# Mutating a minibinder against an HTH OST-type domain

The target is an HTH OST-type domain-containing protein from Gammaproteobacteria.

Target sequence: MDKESEKEAPIQKDTKNIKSDTRLMNLLRQAVEAVEDDEGWAMLGPIGTHISNHASFDQRNYGFKKLSDLFQAIDLFEMKKTNGSVLWVRDKKKAKQIGKLK

Starting binder: SEEEIERLFRQEMKYYGIGDPEIEPEELEVTEEERRELGRLILEGLRRGKYTREEKRRIQEIYLAIAERYERRLRQ

Modelled complex:
Amino acid sequence: MDKESEKEAPIQKDTKNIKSDTRLMNLLRQAVEAVEDDEGWAMLGPIGTHISNHASFDQRNYGFKKLSDLFQAIDLFEMKKTNGSVLWVRDKKKAKQIGKLK
Amino acid sequence: SEEEIERLFRQEMKYYGIGDPEIEPEELEVTEEERRELGRLILEGLRRGKYTREEKRRIQEIYLAIAERYERRLRQ
């Protein structure tokens, strides 16, 4: 018996509009930069905390239940997982800079 | 303040590791030292508007230790 009813998630804004949202892009980029290491990698947890304390942000307004899904939808960031469960995000612009520096 | 430190800790663990908002901080084994240190580092970084390199490294070390304990328990 299925006791859990599916959640209705009427997405008011498509993923295509996410990339054009300059406020959102600046917020995400600034959050990653604030907590990134010398190689440009930032753990998702600190990113989320930074966003929550610097902006009125709710990923549900963009149709995402998880912050990781939001970053995955944006082509400007790359993601990796370590230790089986720790997610990391890096701004692709930063990766390019680091490679150039060395 | 201790309340602010605890609130920041819970907020941090909300986005812990997997990006899964359904993981409650109580599901992770976090030592009292880790809890206080993580919360303090985040509070200080937010107040300053940025983290020092040493603060970032310590946050990562704590995060990875918590993740290791979580992953080990999942294998049982």

Every structure and every change in binding described here is a computed prediction, unconfirmed by measurement.

## Round 1: Q11M+R53H+K56Y

Q11, in the binder's first helix, hydrogen-bonds to target N53. In its third helix, R53 forms a salt bridge with target D38, while K56 lies against target V35 and bonds to the backbone of E36. Is complex formation predicted to be favoured or disfavoured by Q11M+R53H+K56Y?

Disfavoured, so the starting design remains the incumbent, the best design so far. The variant cannot be placed reliably on the target. Methionine lacks glutamine's hydrogen-bonding amide, and histidine is shorter than arginine and mostly uncharged. Lost polar contacts are a plausible cause, though no single mutation can be blamed.

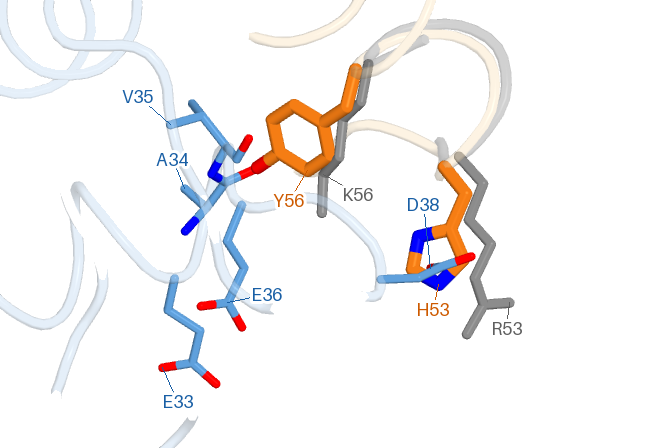
K56Y and R53H near target V35, E36 and D38, with the variant laid onto the earlier pose, old side chains gray, new ones orange and target residues blue. Throughout, dashed lines are the polar contacts of just the one model drawn; the description keeps to bonds found in a majority of the models.

## Round 2: L46F+Q60N+E71R

Binder L46, in helix 2, touches target N53. In helix 3, Q60 rests against target M43 and W88, and E71 meets target N83 and hydrogen-bonds to S85. Do the predictions make L46F+Q60N+E71R worth synthesizing for tighter binding?

No, it is expected to bind worse and is dropped. No dependable binding arrangement emerges. Added bulk at 46, shorter reach at 60 or reversed charge at 71 could each be responsible.

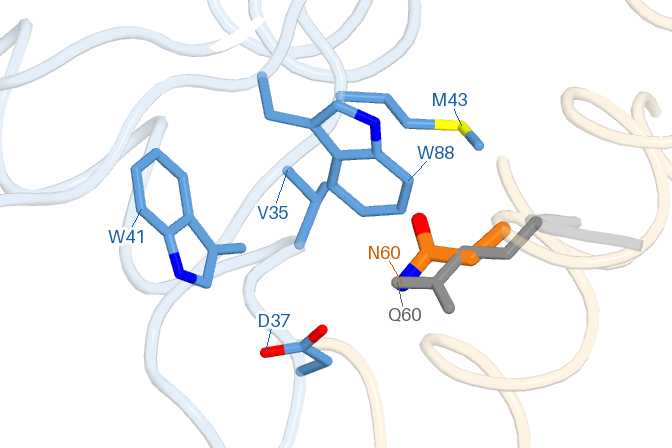
Q60N beside target V35, D37, W41, M43 and W88.

## Round 3: E12Q

E12, in binder helix 1, sits against target G45 and P46 and hydrogen-bonds to T49. Is E12Q predicted to be better, worse or a tie?

A tie, and the incumbent stays. Glutamine keeps the bond to T49 but loses the contacts with G45 and P46. The negative charge appears dispensable here.

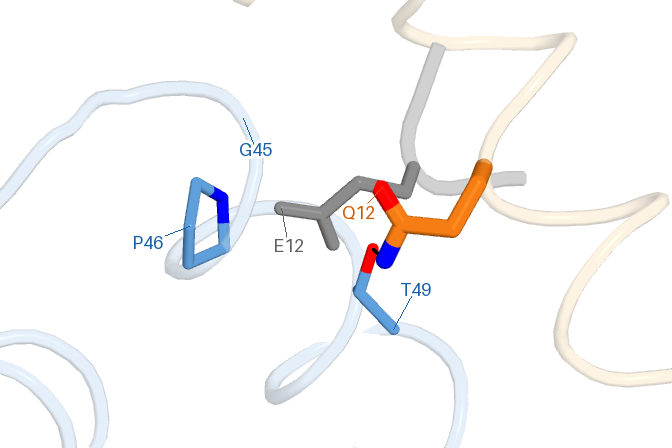
E12Q beside target G45, P46 and T49.

## Round 4: I42H

I42, in binder helix 2, only grazes target T49. Does the prediction favour or disfavour complex formation with I42H?

Neither, so I42 is retained. The histidine ring lies against target P46 and T49, but this fuller contact brings no clear gain, perhaps because partly burying a polar ring has its own cost.

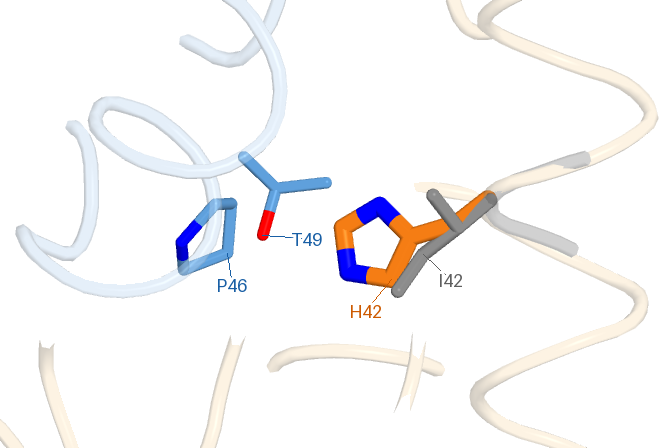
I42H beside target P46 and T49.

## Round 5: L64P

L64, in binder helix 3, makes hydrophobic contact with target M43 and V86. Would L64P be worth making in the hope of a tighter complex?

No, its predicted binding is worse, and it is discarded. The model finds no convincing placement for it. Proline cannot donate the backbone hydrogen bond a helix needs, so it probably distorts helix 3 as well as removing leucine's contacts.

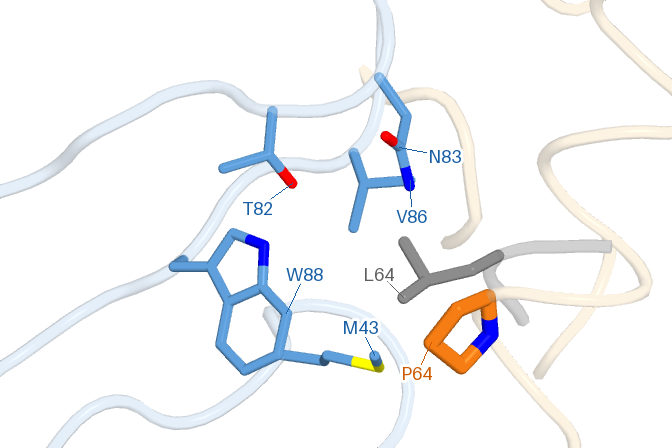
L64P near target M43, T82, N83, V86 and W88.

## Round 6: E12D

The incumbent still has E12 in helix 1, touching target G45 and P46 and bonded to T49. Does E12D come out better, worse or tied in the prediction?

Tied, and it is not adopted. The shorter aspartate gives up G45 and P46 but touches and bonds to T49. Elsewhere, binder Y16, I42 and L46 gain contact with target G45, T49 and H54, respectively. Like glutamine, aspartate may be neutral because it preserves the T49 bond.

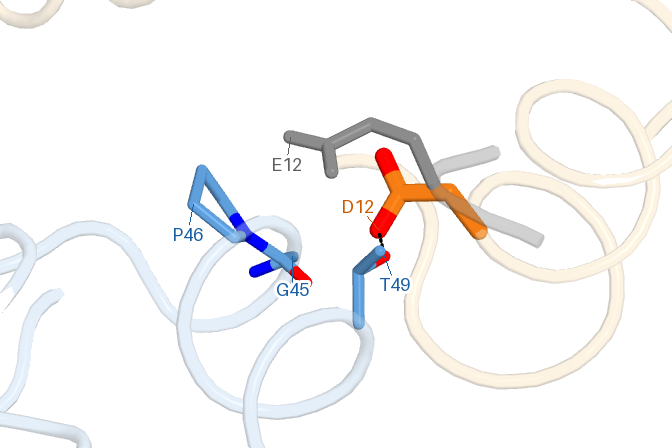
E12D beside target G45, P46 and T49.

## Round 7: Y15F

Y15, in binder helix 1, lies against target G45, G48 and L67, and its backbone hydrogen-bonds to that of G45. Is the modelled complex favoured or disfavoured by Y15F?

Neither, and tyrosine stays. Phenylalanine differs only by lacking the hydroxyl, yet it holds no consistent contact with the target. The contacts do not explain why that loss costs so little.

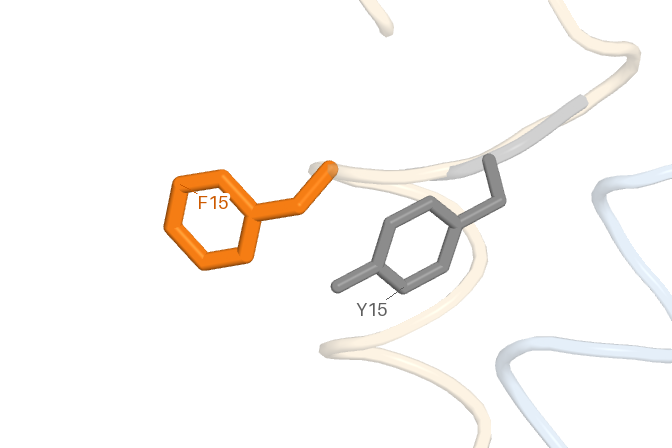
Y15F, with the old binder laid onto the new pose and no target residue close enough to be drawn.

## Round 8: G19Y+Y63S+E68S

G19, in binder helix 1, has no lasting target contact. In helix 3, Y63 covers target M43, G45 and P46, and E68 brushes target N83. Is G19Y+Y63S+E68S a good candidate for synthesis if tighter binding is the goal?

No, weaker binding is predicted, so it is set aside. Its position on the target is uncertain. Serine cannot cover the nonpolar patch that Y63 does, but a bulky ring at 19 or the change at 68 could also contribute.

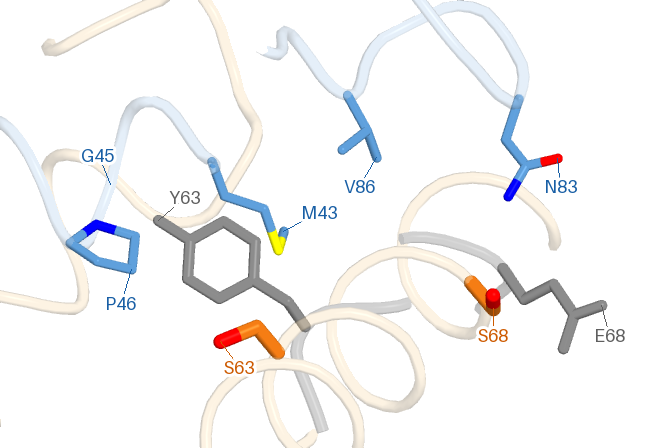
Y63S and E68S near target M43, G45, P46, N83 and V86.

## Round 9: A67P+E68Q+E71D

All three positions lie in binder helix 3. A67 lightly touches target S85 and V86, E68 skims N83, and E71 contacts N83 and bonds to S85. Which describes the prediction for A67P+E68Q+E71D: better, worse or a tie?

Worse, leaving the incumbent in place. No trustworthy complex is obtained. A proline disrupting the helix is a likely cause, though its effect cannot be separated from the other two mutations.

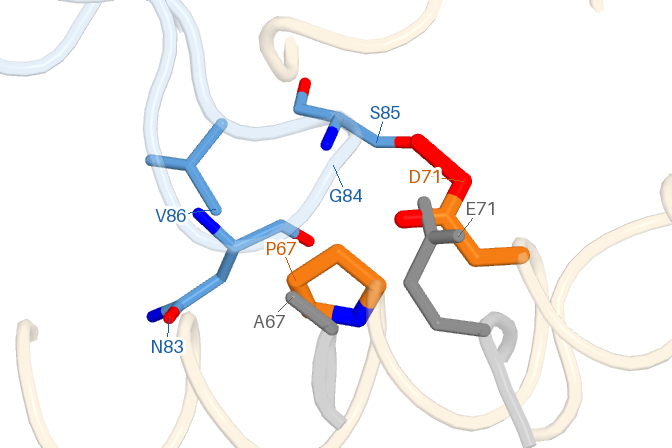
E71D and A67P near target N83, G84, S85 and V86.

## Round 10: I18L

I18, at the end of binder helix 1, touches target S85, and their backbones share a hydrogen bond. Is I18L expected to favour or disfavour complex formation?

Neither, so it is not carried forward. Leucine makes no persistent target contact. Binder I23 meets target S85 instead, and binder L64 loses target V86. The tie suggests that isoleucine's contact with S85 is worth little or is easily replaced.

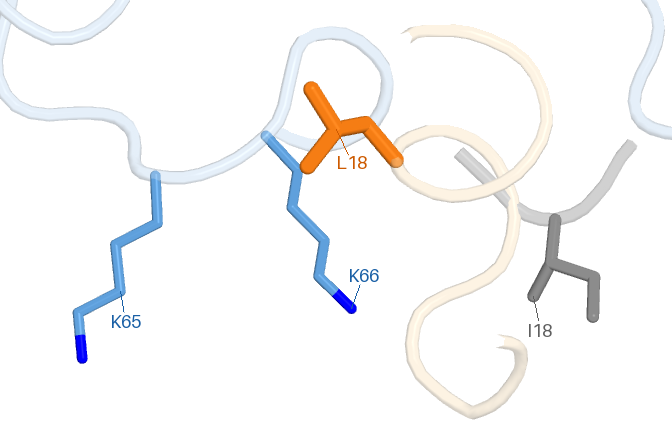
I18L near target K65 and K66, with the old binder laid onto the new pose.

## Round 11: Q11E+E12N+I18E

In binder helix 1, Q11 bonds to target N53, E12 touches target G45 and P46 and bonds to T49, and I18 meets target S85. For tighter binding, is Q11E+E12N+I18E worth synthesizing?

Yes, it is predicted to bind far better and becomes the incumbent. E11 keeps the N53 bond and adds contact with T49, while N12 bonds to the backbone of G45. E18 settles against target L44, K66 and L67. It hydrogen-bonds to the backbones of L67 and S68 and to the S68 side chain, and its own backbone bonds to K66. Binder Y16 gains a bond to target S85 and contact with V86, while binder P21 loses target K66 and binder L64 loses V86.

Target L67 and S68 lie at the start of a helix, where free backbone NH groups suit a carboxylate. That is an appealing explanation, but the gain belongs to the three mutations together.

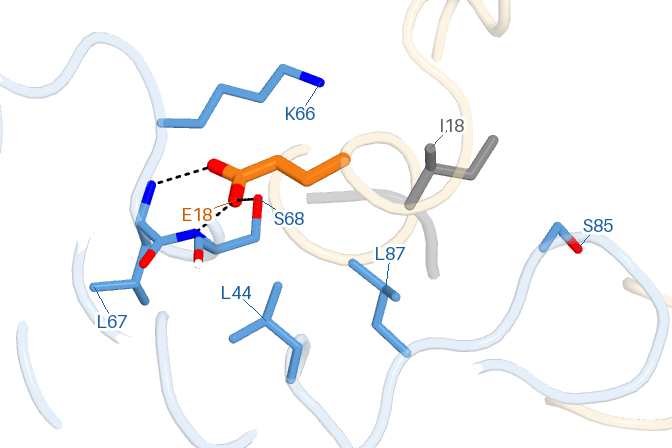
I18E among target L44, K66, L67, S68, S85 and L87.

## Round 12: N12I+E18I+Y63Q

In the new incumbent's helix 1, N12 bonds to the backbone of target G45, and E18 bonds to target K66, L67 and S68. Y63, in helix 3, covers target M43, P46 and V86. Is N12I+E18I+Y63Q computed to be better, worse or level?

Far worse, and it is rejected. I12 touches G45 without a hydrogen bond, I18 merely brushes target S85 and L87, and Q63 keeps M43 and P46 but not V86. Binder L64 regains V86, but Y16 loses target S85 and Y51 loses its backbone bond to target A34. Isoleucine side chains cannot hydrogen-bond, which probably matters, although the loss of the ring at 63 may share the blame.

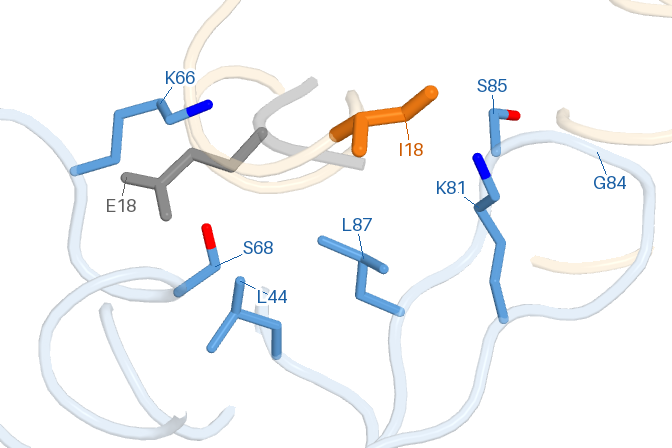
E18I near target L44, K66, S68, S85 and L87.

## Round 13: L64Y

L64, in binder helix 3, now touches only target N83. Does L64Y favour or disfavour the predicted complex?

It favours it, and this variant becomes the incumbent. Tyrosine lies against target T82, N83 and V86 and hydrogen-bonds to T82, though binder Y16 loses some contact with target S85. Unlike proline, tyrosine fits within a helix, and its long ring and hydroxyl seem to reach a partly polar surface that leucine cannot fully use.

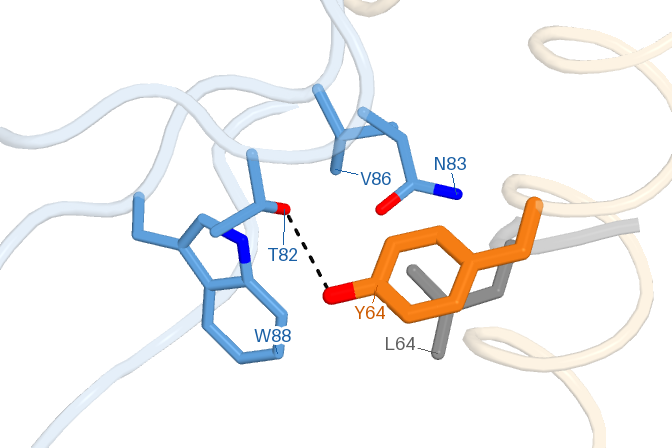
L64Y beside target T82, N83, V86 and W88.

## Round 14: E71V

In this incumbent, E71 of helix 3 makes only glancing contact with target N83 and G84. Does E71V merit synthesis as a route to tighter binding?

Probably not, since predicted binding is about the same, and E71 stays. Valine has no regular contact with the target. Position 71 now appears too peripheral for this swap to matter.

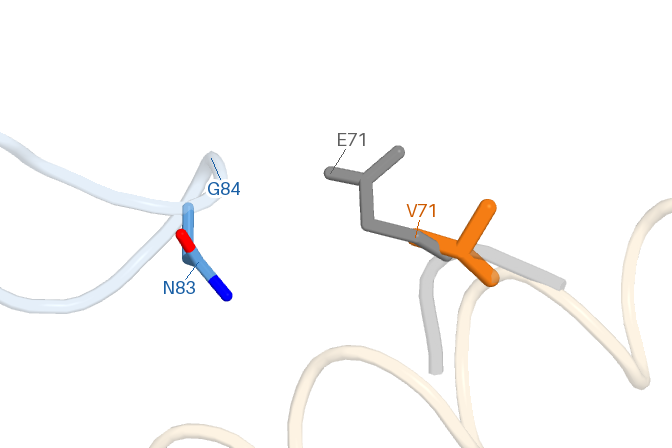
E71V near target N83 and G84.

## Round 15: Y51R

Y51, in the loop between binder helices 2 and 3, rests against target V35 and P46 and forms a backbone-to-backbone bond with A34. Is the forecast for Y51R better, worse or a tie?

Far worse, so Y51 is kept. Arginine only skims A34 and V35. Binder K50 loses target A34, I59 loses target P46, and Y15 loses its bond to target S52. The aromatic ring probably seats the loop on this nonpolar patch in a way that a flexible, charged chain cannot.

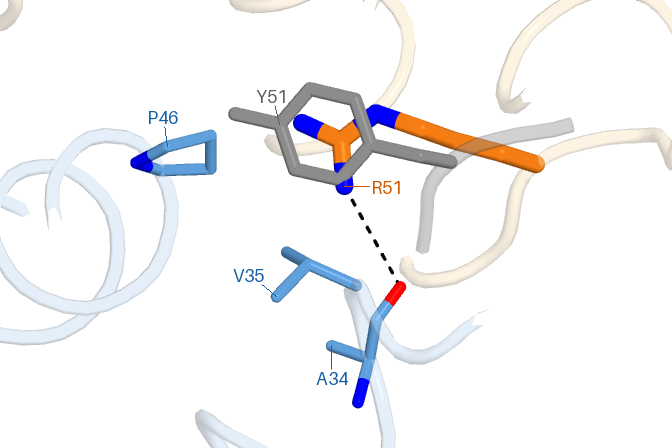
Y51R beside target A34, V35 and P46.

## Round 16: I42Q

I42, in binder helix 2, now sits against target P46 and T49. Is complex formation favoured or disfavoured when I42Q is modelled?

Strongly disfavoured, and the incumbent stands. Glutamine touches P46 and bonds to T49, and binder L8 and Y15 gain contact with target T49 and L44, respectively. However, binder E11 loses its bond to target N53, and N12 loses target G45 altogether. The new side chain may unsettle helix 1 at greater cost than its own bond repays. Histidine was tolerated here, but in a design without E11 and N12, so polarity alone need not be the problem.

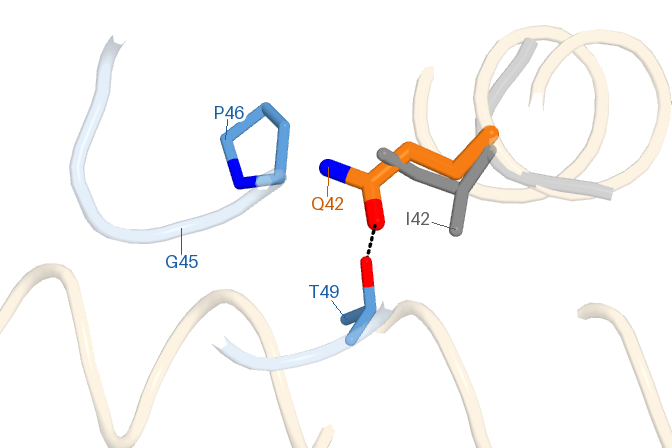
I42Q beside target G45, P46 and T49.

## Which design is best overall?

The best design carries Q11E+E12N+I18E+L64Y. It is predicted to bind far better than the starting design, with a confidently modelled interface.

Final binder: SEEEIERLFRENMKYYGEGDPEIEPEELEVTEEERRELGRLILEGLRRGKYTREEKRRIQEIYYAIAERYERRLRQ

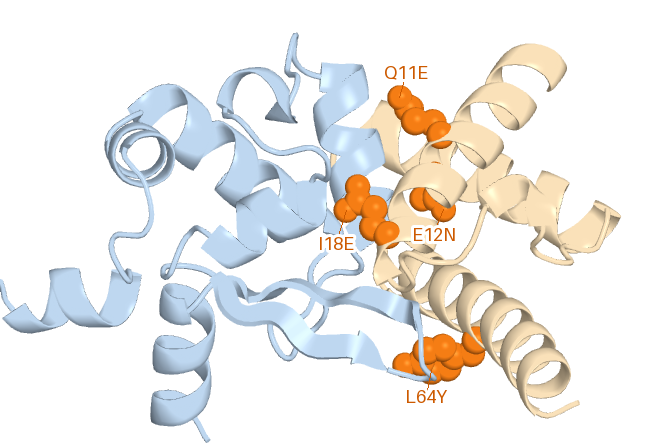
The whole final complex, with the target pale blue, the binder pale orange and the side chains that differ from the start as orange spheres.

## What does this target want from a binder?

The predictions favour hydrogen-bonding side chains along binder helix 1: E11 for target N53, N12 for the G45 backbone, and E18 for the helix start at L67 and S68. Their benefit is seen only as a set. Nearby, binder Y15 and Y16 bond to target S52 and S85.

Around target V35, M43 and P46, the models favour nonpolar and aromatic surface from binder I42, Y51, I59 and Y63, with single mutations supporting I42 and Y51. A tyrosine at binder position 64 is favoured for reaching target T82, N83 and V86. Binder R53 pairs with target D38, and binder L46, K56 and Q60 extend the interface, though none of these four is tested alone.

The predictions argue against proline within helix 3, arginine at 51, glutamine at 42, and stripping the polar groups from 12 and 18 together with the ring from 63. Position 71 looks tolerant in the final design. A new hydrogen bond is no assurance of better predicted binding when established contacts are lost alongside it.